# Fitting a helical minibinder to a peptidase C39-like domain

This site poses a problem of mixed chemistry. Exposed hydrophobic side chains lie beside polar loops and basic residues, so a binder has to cover the greasy surface while finding partners for the polar groups it buries.

The target is a peptidase C39-like domain-containing protein from Actinomycetes: MSDTPIPLSRRRAFGVTAALGLGVGLAALPDLADTAAAMPPIPEPTIPDRKVLAYQYRRQATQNWCAPASARIALTARGKYPTQDALRRQMGVGPQGSHGLQDPQEIAKTLNERLGLVGKSFRYRLYIPPAGTLKERLRRRVEVSIFNGYPVVINMNQVAGDSYSAGHYIAIVGYDQTRYKVADPDEPARNGVWYHQDKIVTWNKLNRFTAFGS

The starting design is a 63-residue minibinder: SEEEEDKKINKEAEKYHKKIKNAKSEEEKLKIYLEFVKKFPKSKSPKLPKVLVLLWEAVKEDD

Every structure and binding effect described here is a computational prediction, not a measurement.

In the starting model, binder helix 3 lays V53, L54 and W56 across a surface that includes target P45, F122, V144 and F147, while binder E57 pairs with target R140 and R141. Helix 1 reaches target S121 through E14 and H17, and helix 2 rests against target I42. All changes are to the binder. Each design is built from, and compared with, the best so far, called the reference.

## Design 1

L30I, K44R and K50Q are predicted to leave binding about unchanged. In helix 3, Q50 removes a positive charge near target K51 and adds hydrogen bonds with target F147 and N148. I30 keeps the contact with target I42, and loop position 44 stays off the interface. The binder moves somewhat, and the attractive local chemistry brings no net gain. The reference stands.

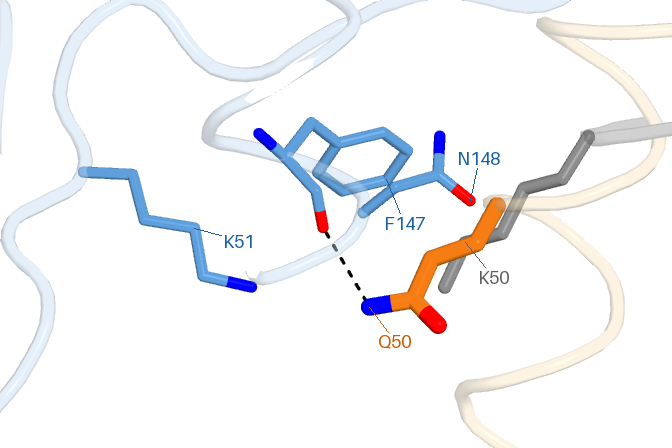
K50Q beside target K51, F147 and N148, with the old side chain gray, the new one orange and target residues blue. Throughout, dashed lines are the polar contacts of just the one model drawn; the text goes by what most predictions agree on, which may be fewer bonds.

## Design 2

With L34W, P49W and V53Y, predicted engagement of the target wanes sharply. Both tryptophans reach additional target residues, but Y53 loses target V144 and F147, keeping only P45 and I47. Three larger side chains may prevent helix 3 from seating as before, despite the extra surface they offer.

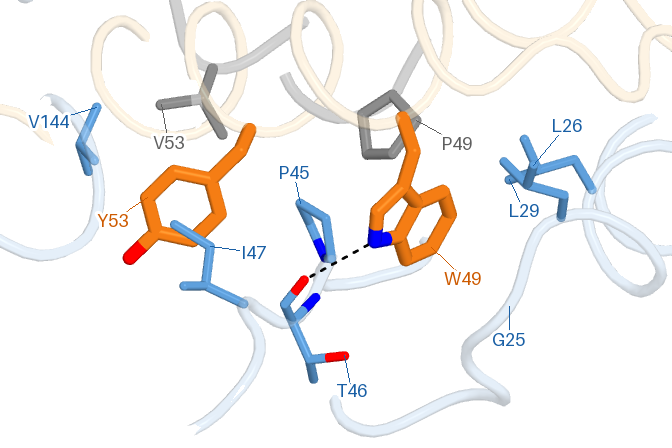
V53Y and P49W with target L26, P45, I47 and V144.

## Design 3

On a quick pass, K44R, L52Y, L54I and D62E seem to hurt predicted binding badly. I54 retains target F122, N148 and F212 but loses G213 and S214, including the backbone hydrogen bond to S214. Branching nearer the backbone may fit this spot poorly. Y52 leans more firmly on target P45 and binder E61 gains a salt bridge to target R141, without rescuing the design.

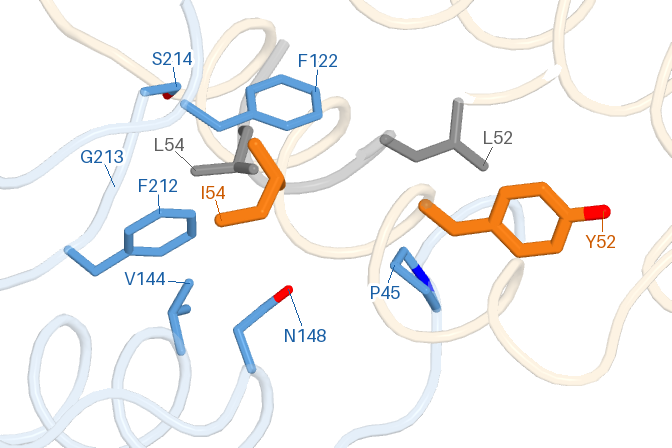
L54I and L52Y with target P45, F122, N148 and S214.

## Design 4

It would seem that E14D, L55T and D62W leave predicted affinity much lower. D14 loses the hydrogen bonds to target S121, as does neighboring binder H17. Aspartate keeps the charge but is one carbon shorter, which suggests that reach matters. T55 also gives up a light touch on target F122, while W62 only grazes target R137.

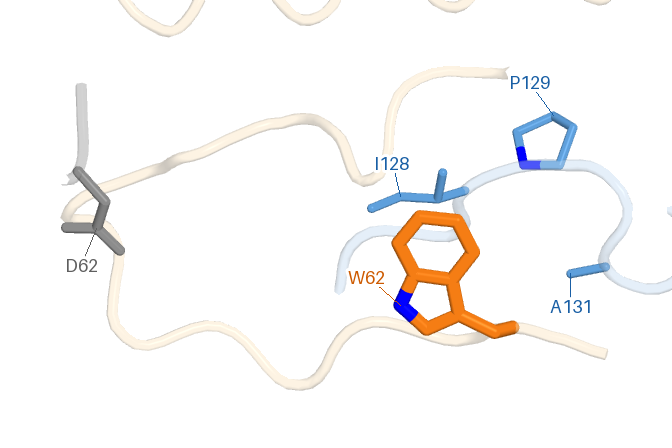
D62W near target I128, P129 and A131, with the old binder overlaid on the new pose.

## Design 5

Incorporating E14S, Y33E and K44A is expected to reduce affinity greatly. No reliable binding arrangement emerges, so only the old contacts can guide interpretation. Serine is probably too short to reproduce the bonds from E14 to target S121, and E33 puts a charge where tyrosine skirted nonpolar target I42, P43 and P45.

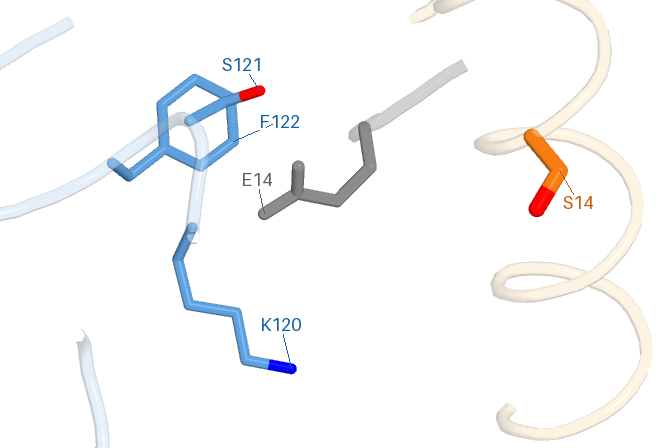
E14S overlaid on the reference pose, beside target K120, S121 and F122.

## Design 6

For V37F, K44M and W56N, predicted affinity is far below the reference. The binder's placement becomes uncertain. Of the three original residues, only W56 has regular target contacts, covering I42, E44 and P45. A small amide cannot replace that broad ring, making W56N a plausible cause, though it is not isolated.

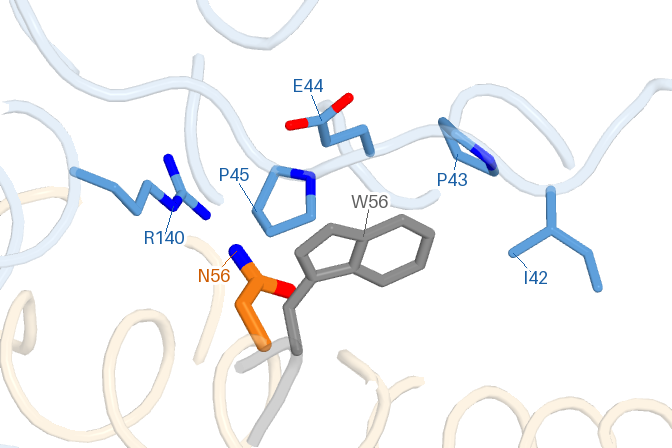
W56N overlaid on the reference pose, near target I42, E44 and P45.

## Design 7

E14Q, L30V, K44F and D62Y weaken predicted binding. Q14 has the length of glutamate and still bonds to the backbone of target S121, but loses the other hydrogen bond to that serine. The shorter V30 no longer reaches target I42. These losses may outweigh the new contact between Y62 and target R140.

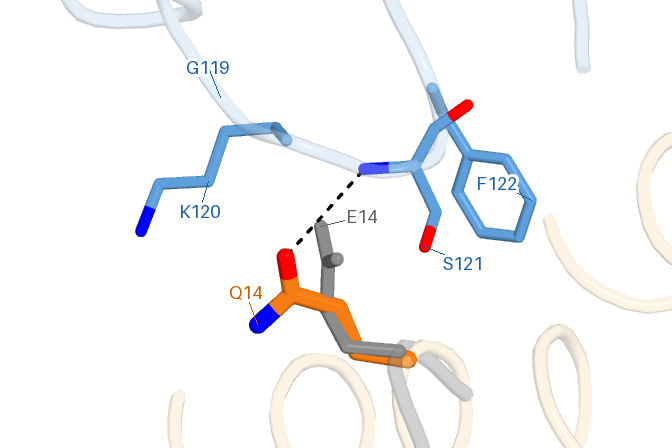
E14Q beside target K120, S121 and F122.

## Design 8

Modelled engagement falls steeply with E14D, L52A, L54G and A58G. The complex has no dependable geometry. G54 removes the side chain that lay among target F122, N148 and F212, and two glycines probably loosen helix 3. Position 14 is shortened too, so several explanations compete.

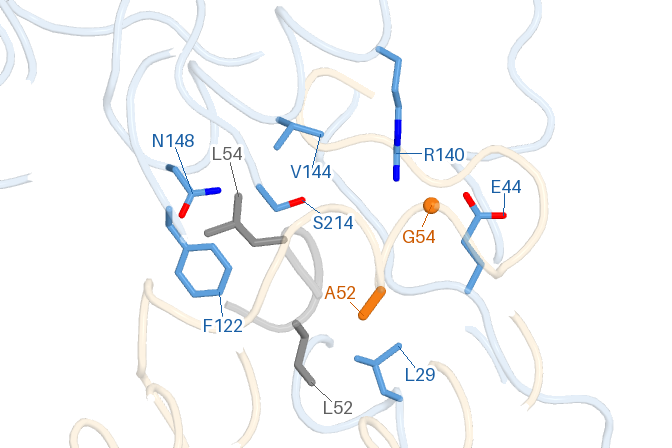
L54G and L52A overlaid on the reference pose, with target E44, F122, V144 and N148.

## Design 9

A first look at Y33E, V53I and L54M shows a large predicted loss of binding. Again the binder cannot be placed with confidence. Both helix 3 changes remain hydrophobic but reshape central contacts. Y33E also appears in design 5, so the result cannot be pinned on those two.

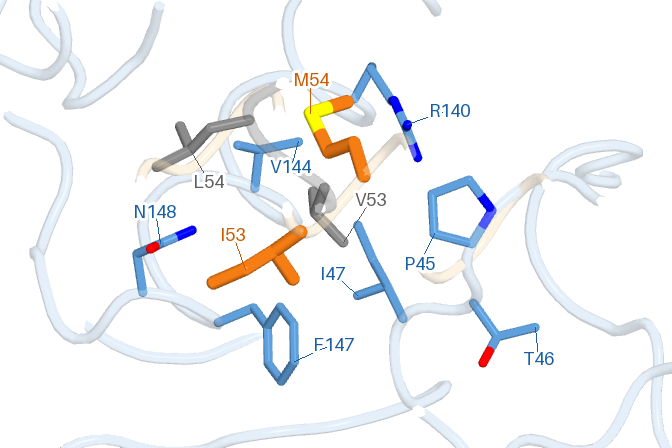
L54M and V53I overlaid on the reference pose, with target P45, I47, V144 and F147.

## Design 10

Y33F, V37Y, P49Y and K50N appear to leave computed affinity much lower. N50 touches target N148 but loses F147, and binder L54 slips away from target S214. The new rings at 33, 37 and 49 meet target P45, L26 and F147, respectively. As in design 2, added aromatic bulk may displace helix 3.

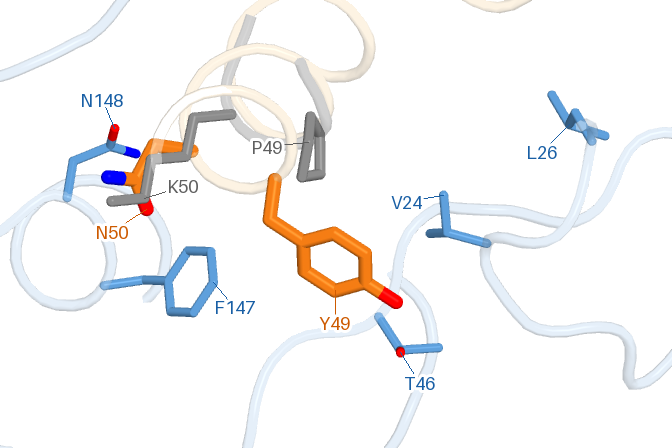
P49Y and K50N with target L26, F147 and N148.

## Design 11

Introducing Y33N, S43T and L54I is predicted to reduce affinity severely. The modelling settles on no trustworthy complex. Loop position 43 has no regular target contact to lose, but L54I recurs from design 3. Every polar replacement of Y33 so far accompanies an uncertain placement, hinting that its ring supports the binder's fold or the edge of the interface.

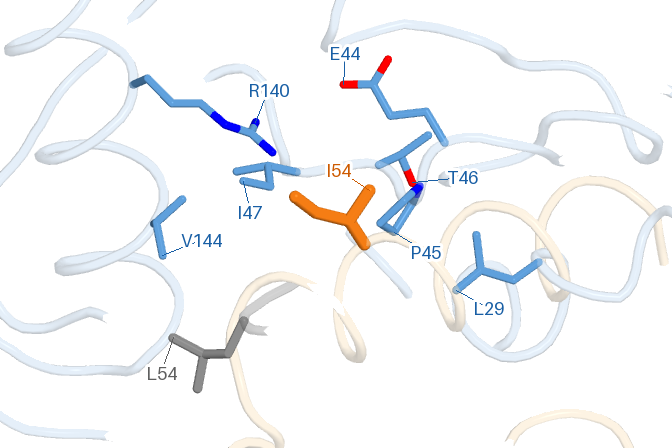
L54I overlaid on the reference pose, with target P45, I47, R140 and V144.

## Design 12

The variant with L30A, K50H, L54F and A58G has far lower predicted affinity than the reference. F54 keeps leucine's neighbors and adds target V144, but loses the backbone hydrogen bond to target S214. H50 bonds to the backbone of target F147, while A30 only brushes target I42. The contacts alone do not explain so large a drop, and glycine may also destabilize helix 3.

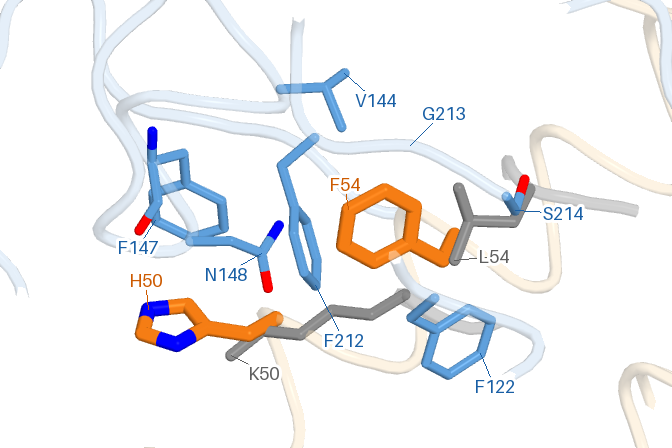
L54F and K50H with target F122, V144, F147, N148 and S214.

## Design 13

Y16F, K19L, K50Q and E57D strengthen predicted binding. Q50 again replaces the charge near target K51 with hydrogen bonds to target F147 and N148. The shorter D57 keeps both salt bridges to target R140 and R141 while giving up its packing against R140 and V144. As the binder resettles, its L54 gains target V144 and its E14 gains target K120.

F16 and L19 stay off the interface and may act through the fold. Since Q50 brings no net gain in design 1, it cannot take the credit alone. All four changes carry forward in the new reference.

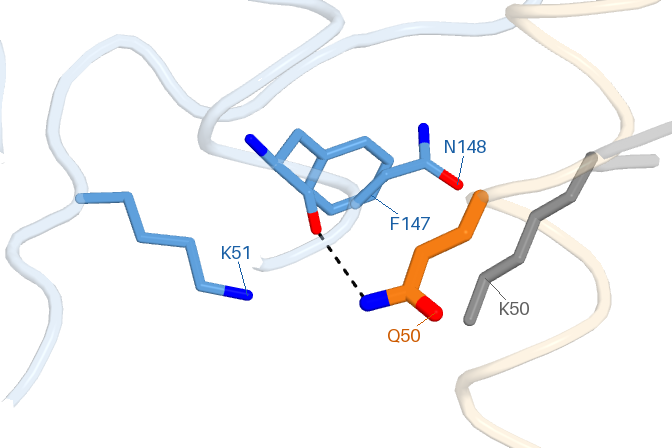
K50Q beside target K51, F147 and N148.

## Design 14

Predicted engagement wanes with F16Y, Q50L, D57E and D62L. L50 still lies against target F147 and N148 but loses both hydrogen bonds. E57 keeps the salt bridges, and L62 only skims the same target arginines. Binder L54 loses target V144 and its backbone bond to target S214. This fits a role for Q50 and D57 in positioning helix 3, without separating their effects.

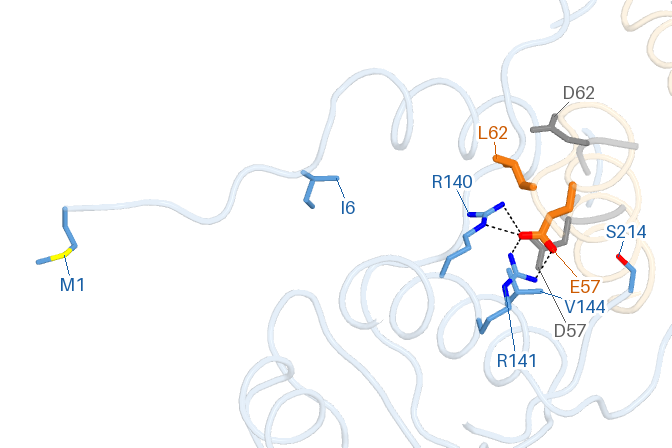
D57E and D62L with target R140, R141, V144 and S214.

## Design 15

At a glance, P46E, L52I and D63N seem neutral for predicted binding. I52 meets target P45 as leucine does, and positions 46 and 63 have no lasting target contact before or after. Binder Y33 loses target P45 at little apparent cost. The reference remains design 13.

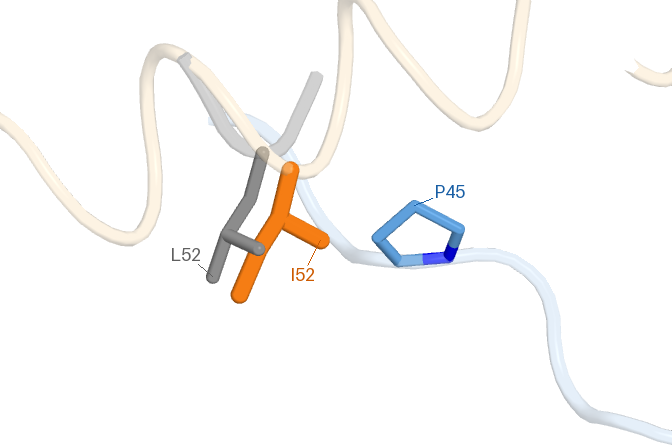
L52I beside target P45.

## Design 16

It would seem that H17T, L34V, Q50S and W56Y lower predicted affinity. T17 loses the hydrogen bond to target S121. S50 bonds to target N148 but no longer reaches F147. Y56 preserves the contacts with target E44 and P45, and V34 meets target I42. The lost polar contacts are plausible causes, as is a shift that puts binder K21 near the like charge of target R125.

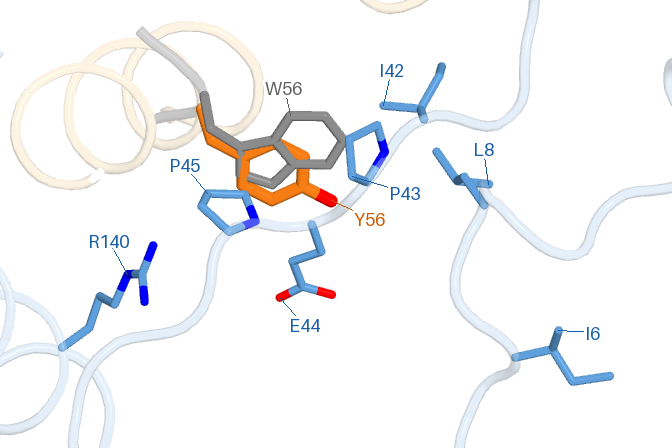
W56Y with target I42, E44, P45 and R140.

## Design 17

Incorporating A13G, L52I and D62L is expected to boost affinity. L62 forms a backbone hydrogen bond to target R141, and binder D63 now lies against target Y127 and bonds to it. G13 has less contact with target F122, but binder V51 gains that ring. I52 stays on target P45.

The gain may come from anchoring the tail, or from closer seating around target F122. D62L also occurs in the weaker design 14 and L52I in the neutral design 15, so context probably matters. All three changes pass into the new reference.

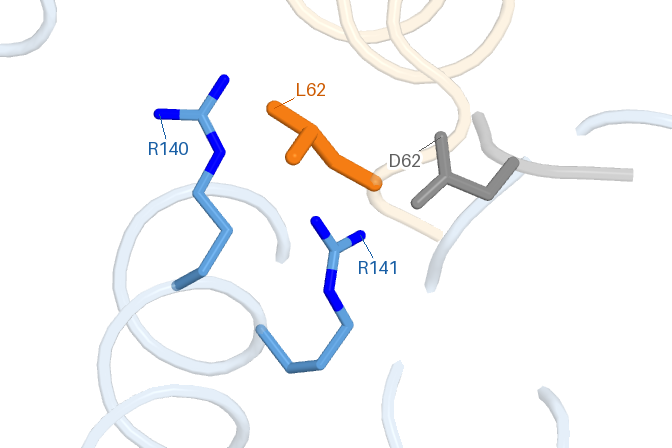
D62L beside target R140 and R141, with the old binder overlaid on the new pose.

## Design 18

With E14R, L34Q, K44R and L54W, predicted affinity is far below the reference. R14 loses the hydrogen bonds to target S121 and F122 and brings a positive charge near target K120. W54 keeps target F122 and S214 but loses V144, N148, F212 and G213, suggesting that it is too large to sit as leucine does. Q34 gains target I42, while binder Q50, L55 and D63 each lose a contact.

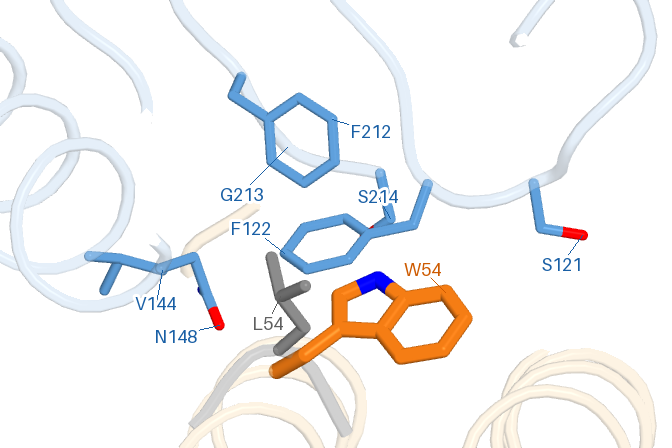
L54W with target F122, V144, N148, F212 and S214.

## What the predictions favor

Design 17 is the best overall, with a confidently modelled interface and better predicted binding than the start. It carries A13G, Y16F, K19L, K50Q, L52I, E57D and D62L.

Its sequence is: SEEEEDKKINKEGEKFHKLIKNAKSEEEKLKIYLEFVKKFPKSKSPKLPQVIVLLWDAVKELD

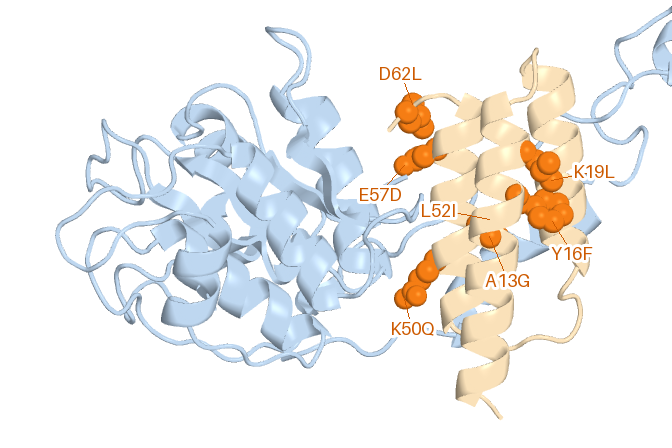
The final complex, with the target pale blue, the binder pale orange and side chains that differ from the start as orange spheres.

Because changes always come in groups, these preferences are inferences. The predictions favor a hydrophobic center on helix 3 with closely fitted shapes. Binder L54 lies among target F122, V144, N148 and F212, and every design replacing it fares far worse. Binder V53 suits the space between target P45, I47, V144 and F147. Binder W56 provides a broad ring over target E44 and P45, while position 52 accepts leucine or isoleucine.

Around that center, the models favor polar groups of suitable length: binder E14 and H17 for the target loop around S121, neutral Q50 for target F147 and N148, and an acid at 57 for target R140 and R141. Binder L30 and Y33 cover target I42, and the tail can add contacts with target R141 and Y127.

The predictions argue against shortening or reversing the charge of binder position 14, placing polar residues at 33, and adding large rings at 49, 53 or 54. Extra contacts offer little when they come at the expense of the central fit and the hydrogen bonds around it.